# Design review: an antibody Fv against a Patescibacteria metal-dependent hydrolase

The surface this antibody covers lies on a metal-dependent hydrolase from the Patescibacteria group. It joins two parts of the target sequence: a helical, tryptophan-bearing stretch that runs into a short loop, and the end of the last helix with its tail. It presents a mix of hydrophobic side chains, polar side chains and accessible backbone.

Target sequence: MLAATHAVVGAMIAASVSRPELGYMAAVVSHPVLDFFPHWDLHTRYSQRTKMAILSTSLTDAAIGMGIGWWLFGSQVETTTLFITMFLAQIFDWFEAPFHLFDWHFAPFINIKRLQSWWHTKLGLPWGLVPQMAIFALAIYFAQVN

Starting Fv: VH: QVQLQESGPGLVKPSETLSLTCTVSGFSVGIYKLHWVRQAPGKGLEWLGVIVKLGVAFYNTPFTSRLTISVDTSKNQFSLKLSSVTAADTAVYYCARTQQHALDHWGQGTLVTVSS VL: EIVLTQSPDFQSVTPKEKVTITCRASQSVRYRLHWYQQKPDQSPKLLIKHASTLLSGIPSRFSGSGSGTDFTLTINSLEAEDAATYYCQQSYNLPWTFGQGTKLEIK

Co-folded model of the target and the binder:
């Protein structure tokens, strides 16, 4: 899923747990679970894009997700805990970045890329955005009632 | 620095509507959950309700038919309207904000007396 | 609705002594219980959030403990300025509720 979607799920996890360390573990686990469901993301067509385009869109995606998570849950969770949890929800995307940007095709980066390729399920647009829009709607609802 | 200030009439006649405004500074009303709490003279604290993001409000059960909480983001204010008041509604009314599920900043409070 | 019952309702205490105030919830509120101090003619002031986290600027003689249904506010060495009414409050479920209050006086 988009790094933004992962960040928003991470923010929901941070707001749901009483102990930050449980949130950190749940955030890391949430990444492969979410990527198992059919979706569209920015990894589509990576081989057809320049490294500067990959960097700029990936950083924008991650930043937007963290911004949305902070907007929704920033008043509910201590700031440091919130951002760590959102980052950990995105952690496999950050470990994959050297593989695509610096051509680091050696361990551990090639191992992370292979593992992520195993669990990803992808859809084209527009249906590939439906599960992510549902996740954002749930996050908005949860922020109101929590 | 975070500040909240209640304002409104100190005296309201029975059966009329009590109307209060909380003016805030040091934060945006659009980001925080905002509460009204009251305290009858010599009594404890009573939670009235909260307004959350997107202008949705939740009310304490006895007040669901009489209480309206609203927000004006352009003025950085939120307000309380309590209809059909009686002497039992005489209290000090506080506005407060939530930080990490606790009421970390409170207004000074305003006494509203319901009397003929 | 979650009912919070404080004990005692009133206590007169000699300065420098240890004071313990309890709050019992009718059902679990996990760690979403907070303590407030209210001096006469003042607004409540948050002392402790999440059962045990002391707010910045609050003297270290204040401490909180507990989880679930049973909570304690402790003042290890009472000062004259601590004469006030103390409230517990839960933020686990709407409607939010307060305890009935505990009034402390100095002998």
């Amino acid at each position: 899923m988009l790094a933004a979607t992962h960040a928003v799920v991470g923010a929901m996890i941070a707001a749901s747990v009483s102990r930050p360390e449980l949130g950190y573990m749940a955030a890391v686990v949430s990444h492969p679970v979410l990527d198992f469901f059919p979706h569209w993301d920015l990894h589509t067509r990576y081989s057809q894009r320049t490294k500067m385009a990959i960097l700029s869109t990936s950083l924008t995606d991650a930043a937007i997700g963290m911004g949305i998570g902070w907007w929704l849950f920033g008043s509910q969770v201590e700031t440091t805990t919130l951002f760590i949890t959102m980052f950990l929800a995105q952690i496999f995307d950050w470990f994959e970045a050297p593989f695509h940007l610096f051509d680091w095709h050696f361990a551990p980066f090639i191992n992370i890329k292979r593992l992520q390729s195993w669990w990803h399920t992808k859809l084209g647009l527009p249906w590939g955005l439906v599960p992510q829009m549902a996740i954002f709607a749930l996050a908005i609802y949860f922020a109101q009632v929590n | 620095q975070v500040q909240l200030q209640e304002s409104g009439p100190g005296l309201v006649k029975p059966s009329e509507t009590l109307s209060l405004t909380c003016t805030v500074s040091g934060f945006s009303v659009g980001i925080y959950k905002l509460h009204w709490v009251r305290q009858a003279p010599g009594k404890g604290l009573e939670w009235l309700g909260v307004i959350v993001k997107l202008g949705v409000a939740f009310y304490n059960t006895p007040f669901t038919s009489r209480l309206t909480i609203s927000v004006d983001t352009s003025k950085n204010q939120f307000s309380l309207k309590l209809s059909s008041v009686t002497a039992a509604d005489t209290a000090v009314y506080y506005c407060a904000r939530t930080q990490q599920h606790a009421l970390d900043h409170w207004g000074q409070g305003t006494l509203v007396t319901v009397s003929s | 609705e979650i009912v919070l019952t404080q004990s005692p309702d009133f206590q007169s205490v000699t300065p420098k002594e240890k004071v313990t105030i309890t709050c019992r919830a009718s059902q679990s509120v996990r760690y979403r219980l907070h303590w407030y101090q209210q001096k006469p003619d003042q607004s409540p002031k948050l002392l402790i959030k999440h059962a045990s986290t002391l707010l910045s600027g609050i003297p270290s003689r204040f401490s909180g403990s507990g989880s679930g249904t049973d909570f304690t506010l402790t003042i290890n060495s009472l000062e004259a300025e601590d004469a006030a009414t103390y409230y517990c409050q839960q933020s686990y479920n709407l409607p939010w509720t307060f305890g009935q209050g505990t009034k402390l006086e100095i002998k």

Every structure here, and every gain, loss or tie, is a computed estimate rather than a measurement. Residues are numbered sequentially along each chain, not by an antibody scheme. Each variant is built from and compared with the parent, the best design up to that point.

## 1. Heavy-chain G30Y and V52L

Together, G30Y and V52L are predicted to weaken binding greatly. In the parent, Gly30 in CDR-H1 grazes target Trp71, and Val52 in CDR-H2 rests against target Gln144. The variant has no reliable modelled placement, so crowding by the larger side chains is only a possibility. Neither change is kept.

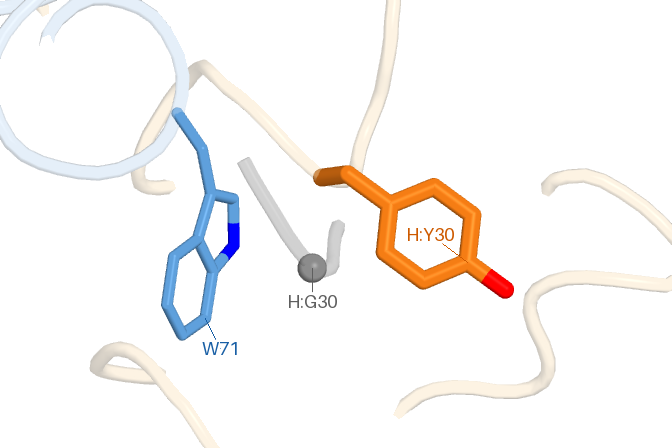
Heavy-chain G30Y beside target Trp71, with the old side chain gray, the new one orange and target residues blue. Throughout, dashed lines are the polar contacts of just the one model drawn; the text counts only contacts that most of the models share.

## 2. Heavy-chain I31E and light-chain R30I

Checked in silico, I31E with R30I looks like a major downgrade. Heavy-chain Ile31 only brushes target Ser75 in the parent, as light-chain Arg30 does target Ser18. The variant cannot be placed with confidence, and such faint contacts do not explain the loss. The parent stays.

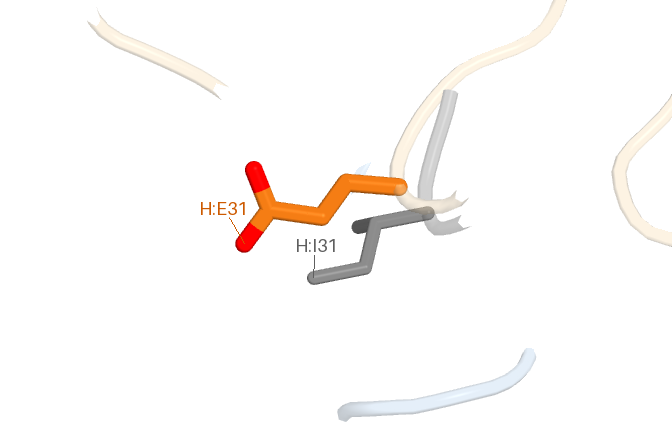
Heavy-chain I31E, with no target residue near enough to draw.

## 3. Heavy-chain I31Y

In the I31Y variant, the binder's predicted hold on the target is stronger. Where isoleucine hardly reaches Ser75, tyrosine lies against target Trp71, Gly74 and Ser75 and hydrogen-bonds to the Trp70 backbone. Heavy-chain Leu54 also gains contact with target Gln144. A broad ring probably covers this helical surface better than a branched side chain. This variant becomes the parent.

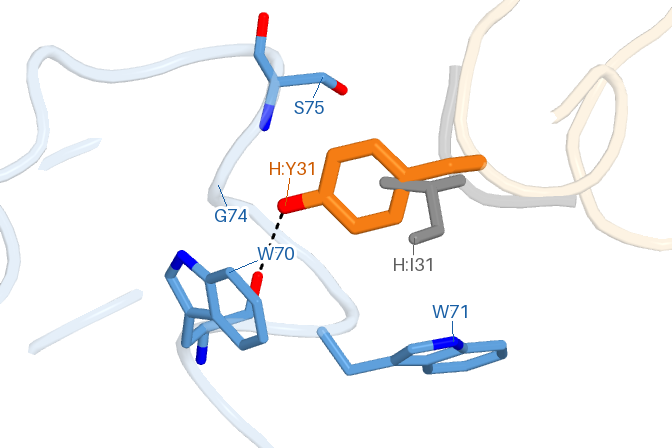
Heavy-chain I31Y with target Trp70, Trp71, Gly74 and Ser75.

## 4. Heavy-chain L54I and Q99Y

According to the prediction, L54I with Q99Y makes the binder neither clearly better nor worse at holding the target. Ile54 in CDR-H2 keeps the contact with target Gln144 and adds a hydrogen bond to it from its own backbone. In CDR-H3, Tyr99 settles against target Ser75, which glutamine only skims. The added contacts bring no evident benefit, and the parent is retained.

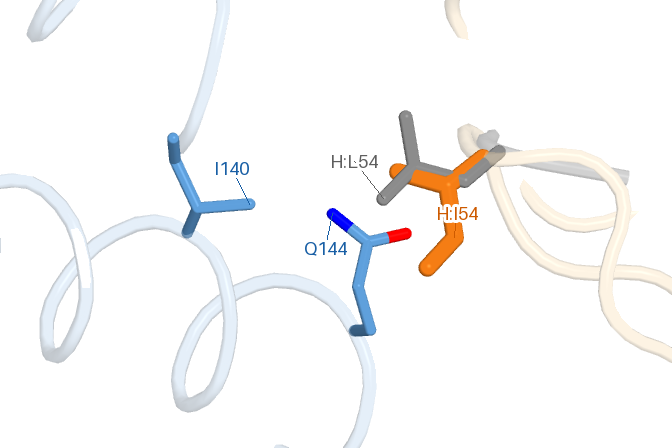
Heavy-chain L54I with target Ile140 and Gln144.

## 5. Heavy-chain K53I and L54I

Versus the parent, the K53I and L54I variant is predicted to bind better. Lys53 in CDR-H2 hydrogen-bonds to the backbone of target Trp71. Isoleucine instead nestles against target Trp71, Leu72 and Gln144, while keeping its backbone bond to Gln144. Ile54 again adds a backbone bond to that glutamine.

Nearby, heavy-chain Gly30 gains a backbone bond to target Trp71, while Tyr31 loses its bond to target Trp70 and its contact with Gly74 and Ser75. Covering the hydrophobic tryptophan and leucine plausibly outweighs those losses. Both changes carry forward.

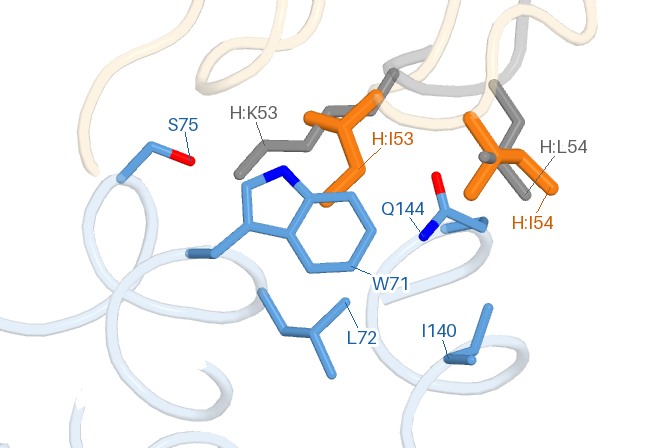
Heavy-chain K53I and L54I with target Trp71, Leu72, Ser75, Ile140 and Gln144.

## 6. Heavy-chain I53K

I53K weakens predicted binding to the target. The restored lysine hydrogen-bonds to the backbone of target Trp71 and Leu72 but gives up isoleucine's packing. Heavy-chain Gly30 and Ile54 lose their backbone bonds, although Tyr31 regains contact with target Trp70 and Gly74. This reversal isolates position 53 and suggests that nonpolar packing is worth more here than lysine's hydrogen bonds. Ile53 stays.

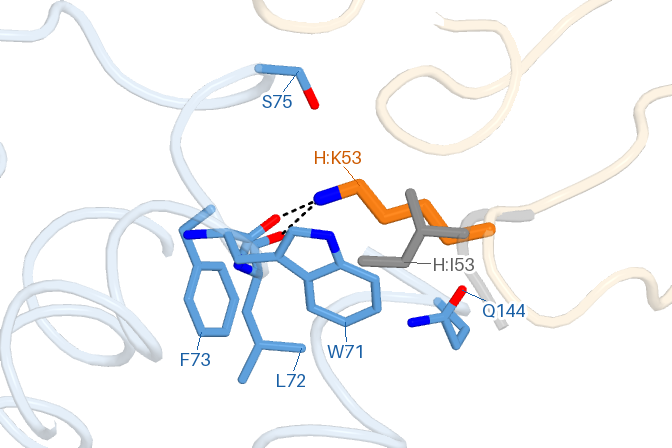
Heavy-chain I53K with target Trp71, Leu72, Phe73, Ser75 and Gln144.

## 7. Heavy-chain G30W, I54L and Q100I

In silico, the combination of G30W, I54L and Q100I looks like a large downgrade. Trp30 leans on target Trp71 without glycine's backbone bond, and Leu54 leaves target Gln144 for Trp71. Ile100 in CDR-H3 keeps the backbone bond to target Ser75 and adds contact from Gln76 to Glu78.

The binder shifts, and heavy-chain Lys33 and Ile53 lose their packing against target Gln144, as Ile53 also does against Trp71. Bulk at position 30 may drive the movement, but no change is isolated. All are dropped.

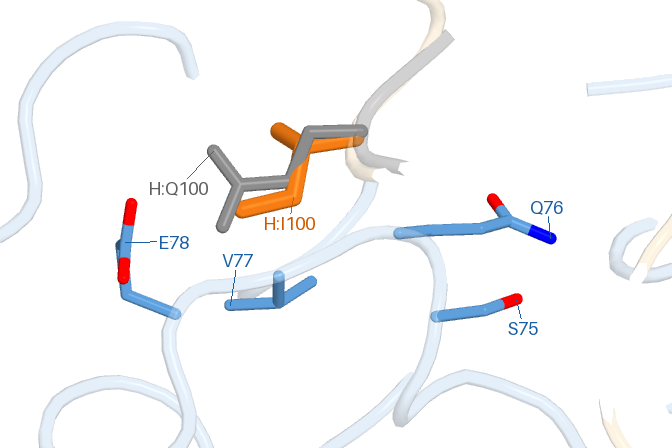
Heavy-chain Q100I with target Ser75, Gln76, Val77 and Glu78.

## 8. Heavy-chain Y31F, I53L and Q100Y

With Y31F, I53L and Q100Y, the binder's modelled hold is stronger. Phe31 meets target Trp70 as well as Trp71, and Leu53 preserves isoleucine's contacts. Tyr100 retains the backbone-to-backbone bond with target Ser75 and spreads across Ser75, Gln76, Val77 and Glu78. Wider aromatic coverage is a likely reason, though the credit cannot be divided among the changes. All three enter the parent.

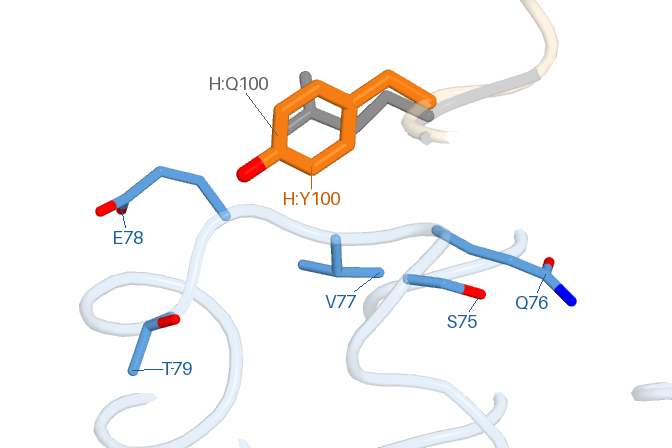
Heavy-chain Q100Y with target Ser75 through Thr79.

## 9. Heavy-chain G30W, Y32L and H101T

The prediction is that G30W, Y32L and H101T make the binder much worse at holding the target. In the parent, Gly30 bonds through its backbone to target Trp71, Tyr32 covers target Ser75, and His101 in CDR-H3 touches target Gln76 and Asn146. No dependable pose emerges. Removing two rings while enlarging the glycine may spoil the fit, and the variant is set aside.

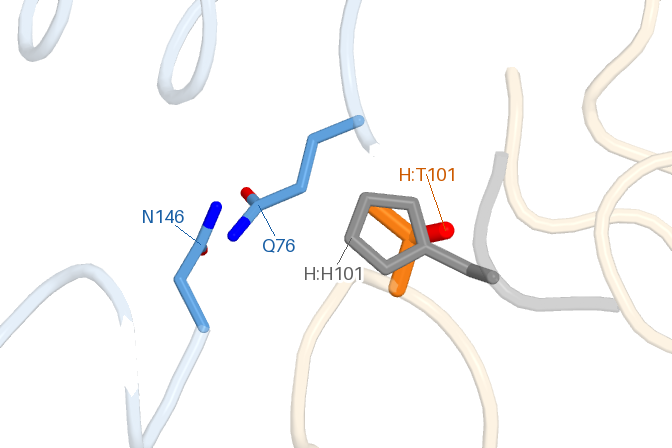
Heavy-chain H101T with target Gln76 and Asn146.

## 10. Heavy-chain F31Y, K33Q and T98H

Against the parent, the F31Y, K33Q and T98H variant is expected to bind far worse, and its position on the target is unresolved. The parent's Lys33, in CDR-H1, hydrogen-bonds to the backbone of target Ala143, Gln144 and Asn146. A positive amine suits the exposed carbonyls at a helix end, making neutral glutamine a suspect. Tyrosine at 31 is tolerated in earlier parents, but replacing Thr98, which scarcely reaches target Ser75, could also contribute. None is kept.

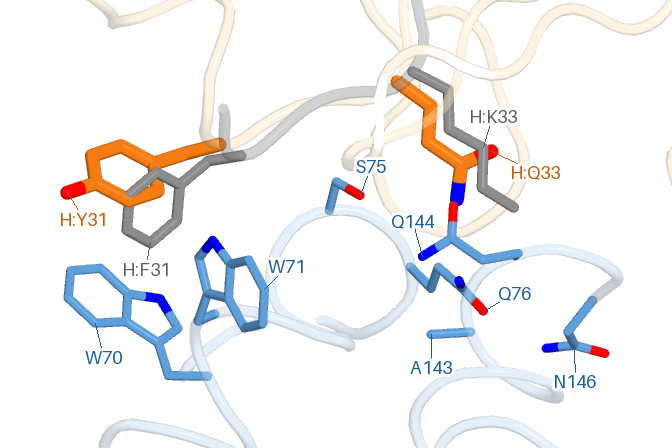
Heavy-chain K33Q and F31Y with target Trp70, Trp71, Ser75, Gln76, Ala143, Gln144 and Asn146.

## 11. Heavy-chain F31H, Y32T and V52S

F31H, Y32T and V52S sharply weaken computed binding. His31 and Thr32 only graze target Ser75, in place of ring packing against Trp70, Trp71 and Ser75. Ser52 stays against target Gln144 and adds a hydrogen bond to it.

Heavy-chain Gly30 and Ile54 lose their backbone bonds, and Ile54 replaces Leu53 against target Trp71. Heavy-chain Phe58 and light-chain Tyr31 reach target Val145 and Ser18, respectively. These new contacts seem a poor substitute for the aromatic packing, and the parent stands.

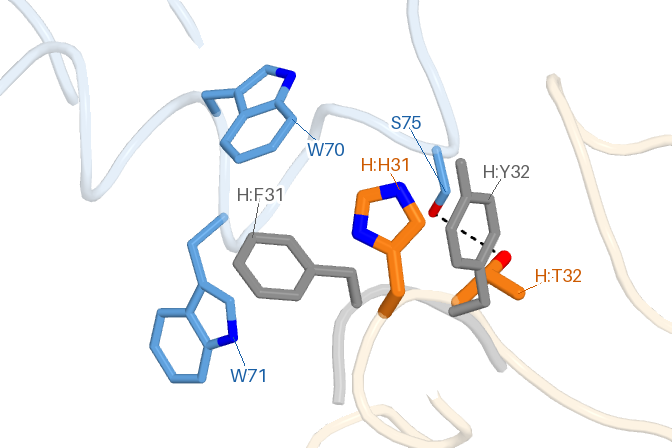
Heavy-chain F31H and Y32T with target Trp70, Trp71 and Ser75.

## 12. Heavy-chain Y100V

Checked computationally, Y100V looks like a downgrade. Valine keeps the backbone bond with target Ser75, but its side chain reaches only Gln76, whereas tyrosine spans Ser75 to Glu78. Heavy-chain Gln99 picks up contact with target Ser75 without making up the difference. This single change suggests that the ring's reach matters, and Tyr100 stays.

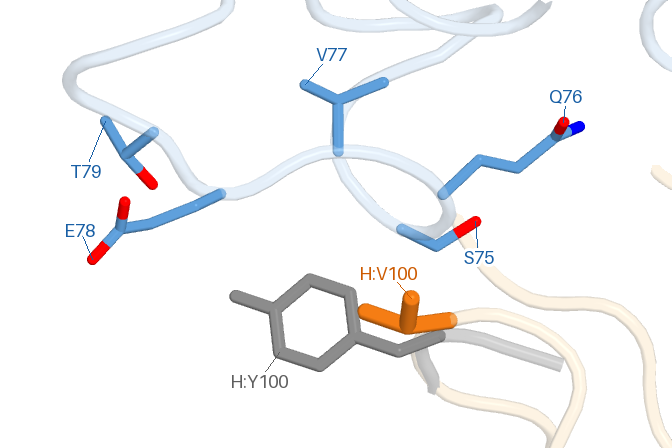
Heavy-chain Y100V with target Ser75 through Thr79.

## 13. Heavy-chain G30M, Y32N and K33T

In the G30M, Y32N and K33T variant, the predicted hold is far weaker. These CDR-H1 positions engage target Trp71, Ser75 and the end of the last helix in the parent. Threonine is uncharged and probably too short to replace lysine's bonds, but with no trustworthy pose the cause remains open. The parent is unchanged.

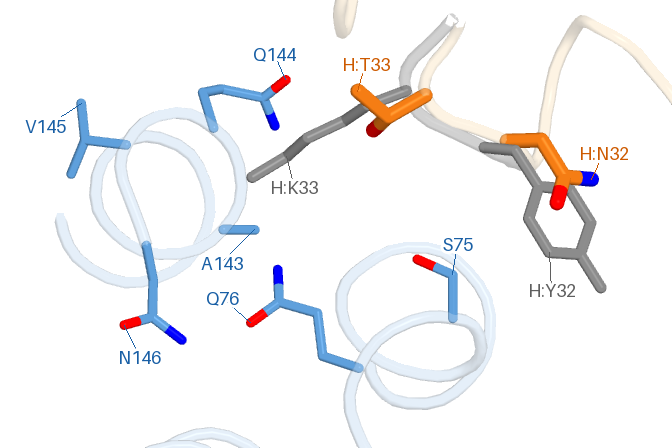
Heavy-chain K33T and Y32N, laid onto the parent's pose, with target Ser75, Gln76 and Ala143 through Asn146.

## 14. Heavy-chain G30S and I54H, light-chain R32S

As modelled, G30S, I54H and R32S leave the binder much worse at holding the target. In the parent, heavy-chain Gly30 and Ile54 engage target Trp71 and Gln144, and light-chain Arg32 in CDR-L1 hydrogen-bonds to target Asn146. Serine probably cannot match arginine's reach, though the variant has no convincing placement to confirm this. These changes are discarded.

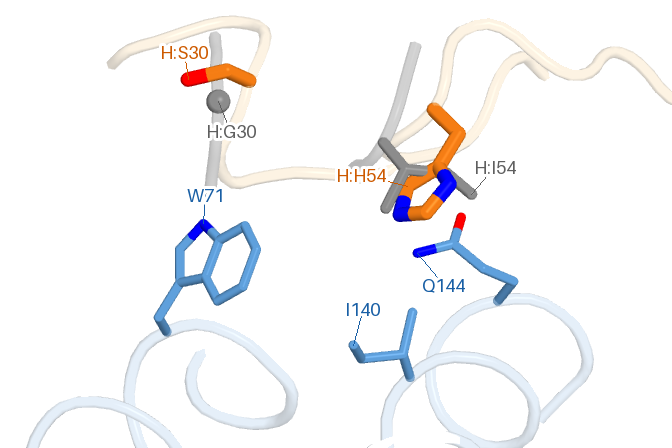
Heavy-chain I54H and G30S with target Trp71, Ile140 and Gln144.

## 15. Light-chain L94Y

Compared with the parent, L94Y is predicted to bind about equally well. Leu94 in CDR-L3 makes no lasting target contact, and tyrosine just brushes target Gln144. The position appears too peripheral for this change to matter, so leucine remains.

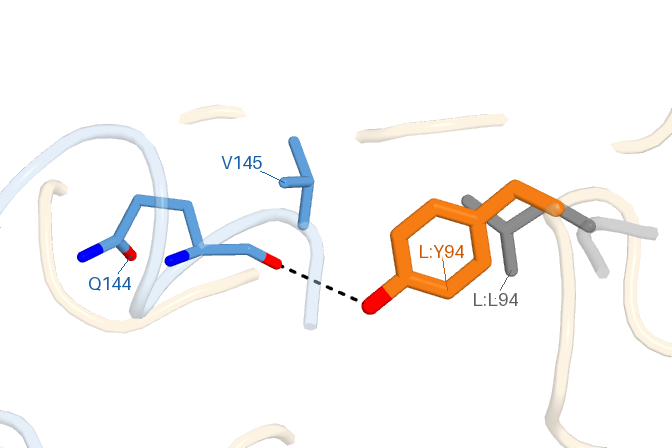
Light-chain L94Y with target Gln144 and Val145.

## 16. Heavy-chain L53K and light-chain L94Y

L53K with L94Y is predicted to weaken binding. Lys53 bonds to the backbone of target Trp71 and Leu72 and still lies against Trp71, but loses leucine's packing against Leu72 and Gln144. Heavy-chain Ile54 loses its backbone bond. Light-chain Tyr94 now bonds to the target Gln144 backbone, and heavy-chain Phe31 gains target Gly74 and Ser75. Since L94Y alone is about neutral, lysine is the likely cause, consistent with variant 6. Neither change is adopted.

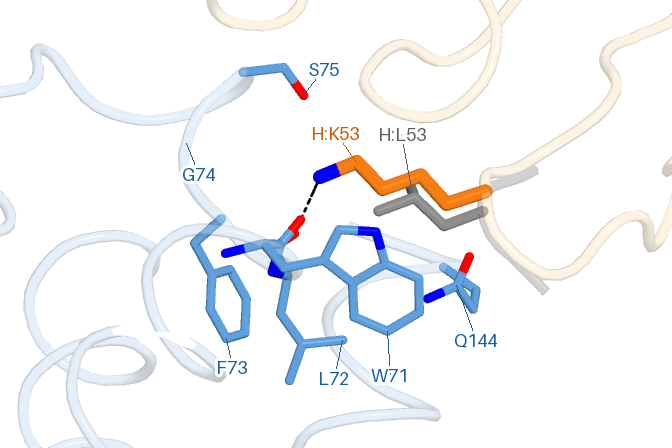
Heavy-chain L53K with target Trp71 through Ser75 and Gln144.

## The resulting design

Variant 8 is the best overall and is predicted to bind far better than the start, with moderate confidence in its modelled interface. It differs from the start by heavy-chain I31F, K53L, L54I and Q100Y.

Final Fv: VH: QVQLQESGPGLVKPSETLSLTCTVSGFSVGFYKLHWVRQAPGKGLEWLGVIVLIGVAFYNTPFTSRLTISVDTSKNQFSLKLSSVTAADTAVYYCARTQYHALDHWGQGTLVTVSS VL: EIVLTQSPDFQSVTPKEKVTITCRASQSVRYRLHWYQQKPDQSPKLLIKHASTLLSGIPSRFSGSGSGTDFTLTINSLEAEDAATYYCQQSYNLPWTFGQGTKLEIK

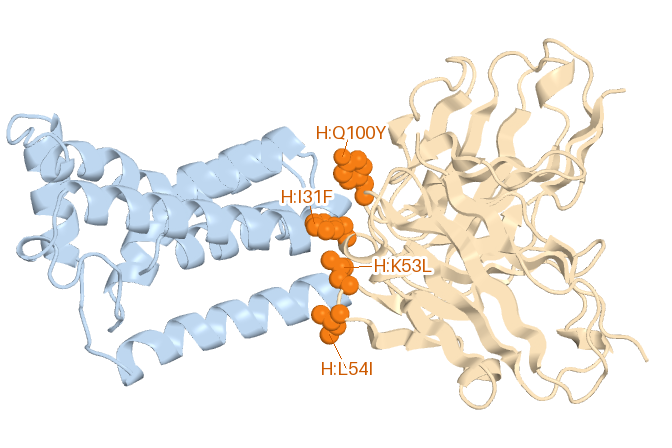
The whole final complex, with the target pale blue, the binder pale orange and side chains that differ from the start as orange spheres.

## What this target wants

The predictions favor an interface carried mainly by the heavy chain. They prefer phenylalanine or tyrosine at heavy-chain 31, beside target Trp70 and Trp71, and leucine or isoleucine at 53, bridging target Trp71, Leu72 and Gln144. At heavy-chain 100 they favor tyrosine over valine, apparently for its reach along target Ser75 to Glu78. Heavy-chain Ile54 fits against target Gln144, although its separate benefit is unproven.

The favored design also keeps heavy-chain Gly30 beside target Trp71, Tyr32 over target Ser75 and Lys33 at the end of the last helix. Heavy-chain Val52 and His101 and light-chain Arg32 complete the contacts with target Gln76, Gln144 and Asn146. Every variant that alters one of these residues fares far worse, but always alongside other changes, so their individual importance is an inference.

The predictions argue against lysine at heavy-chain 53 and, less directly, against enlarging Gly30, removing Lys33's charge or shrinking the CDR-H1 aromatics. Extra hydrogen bonds alone are a poor guide on this surface, where predicted binding falls when they come at the expense of hydrophobic packing.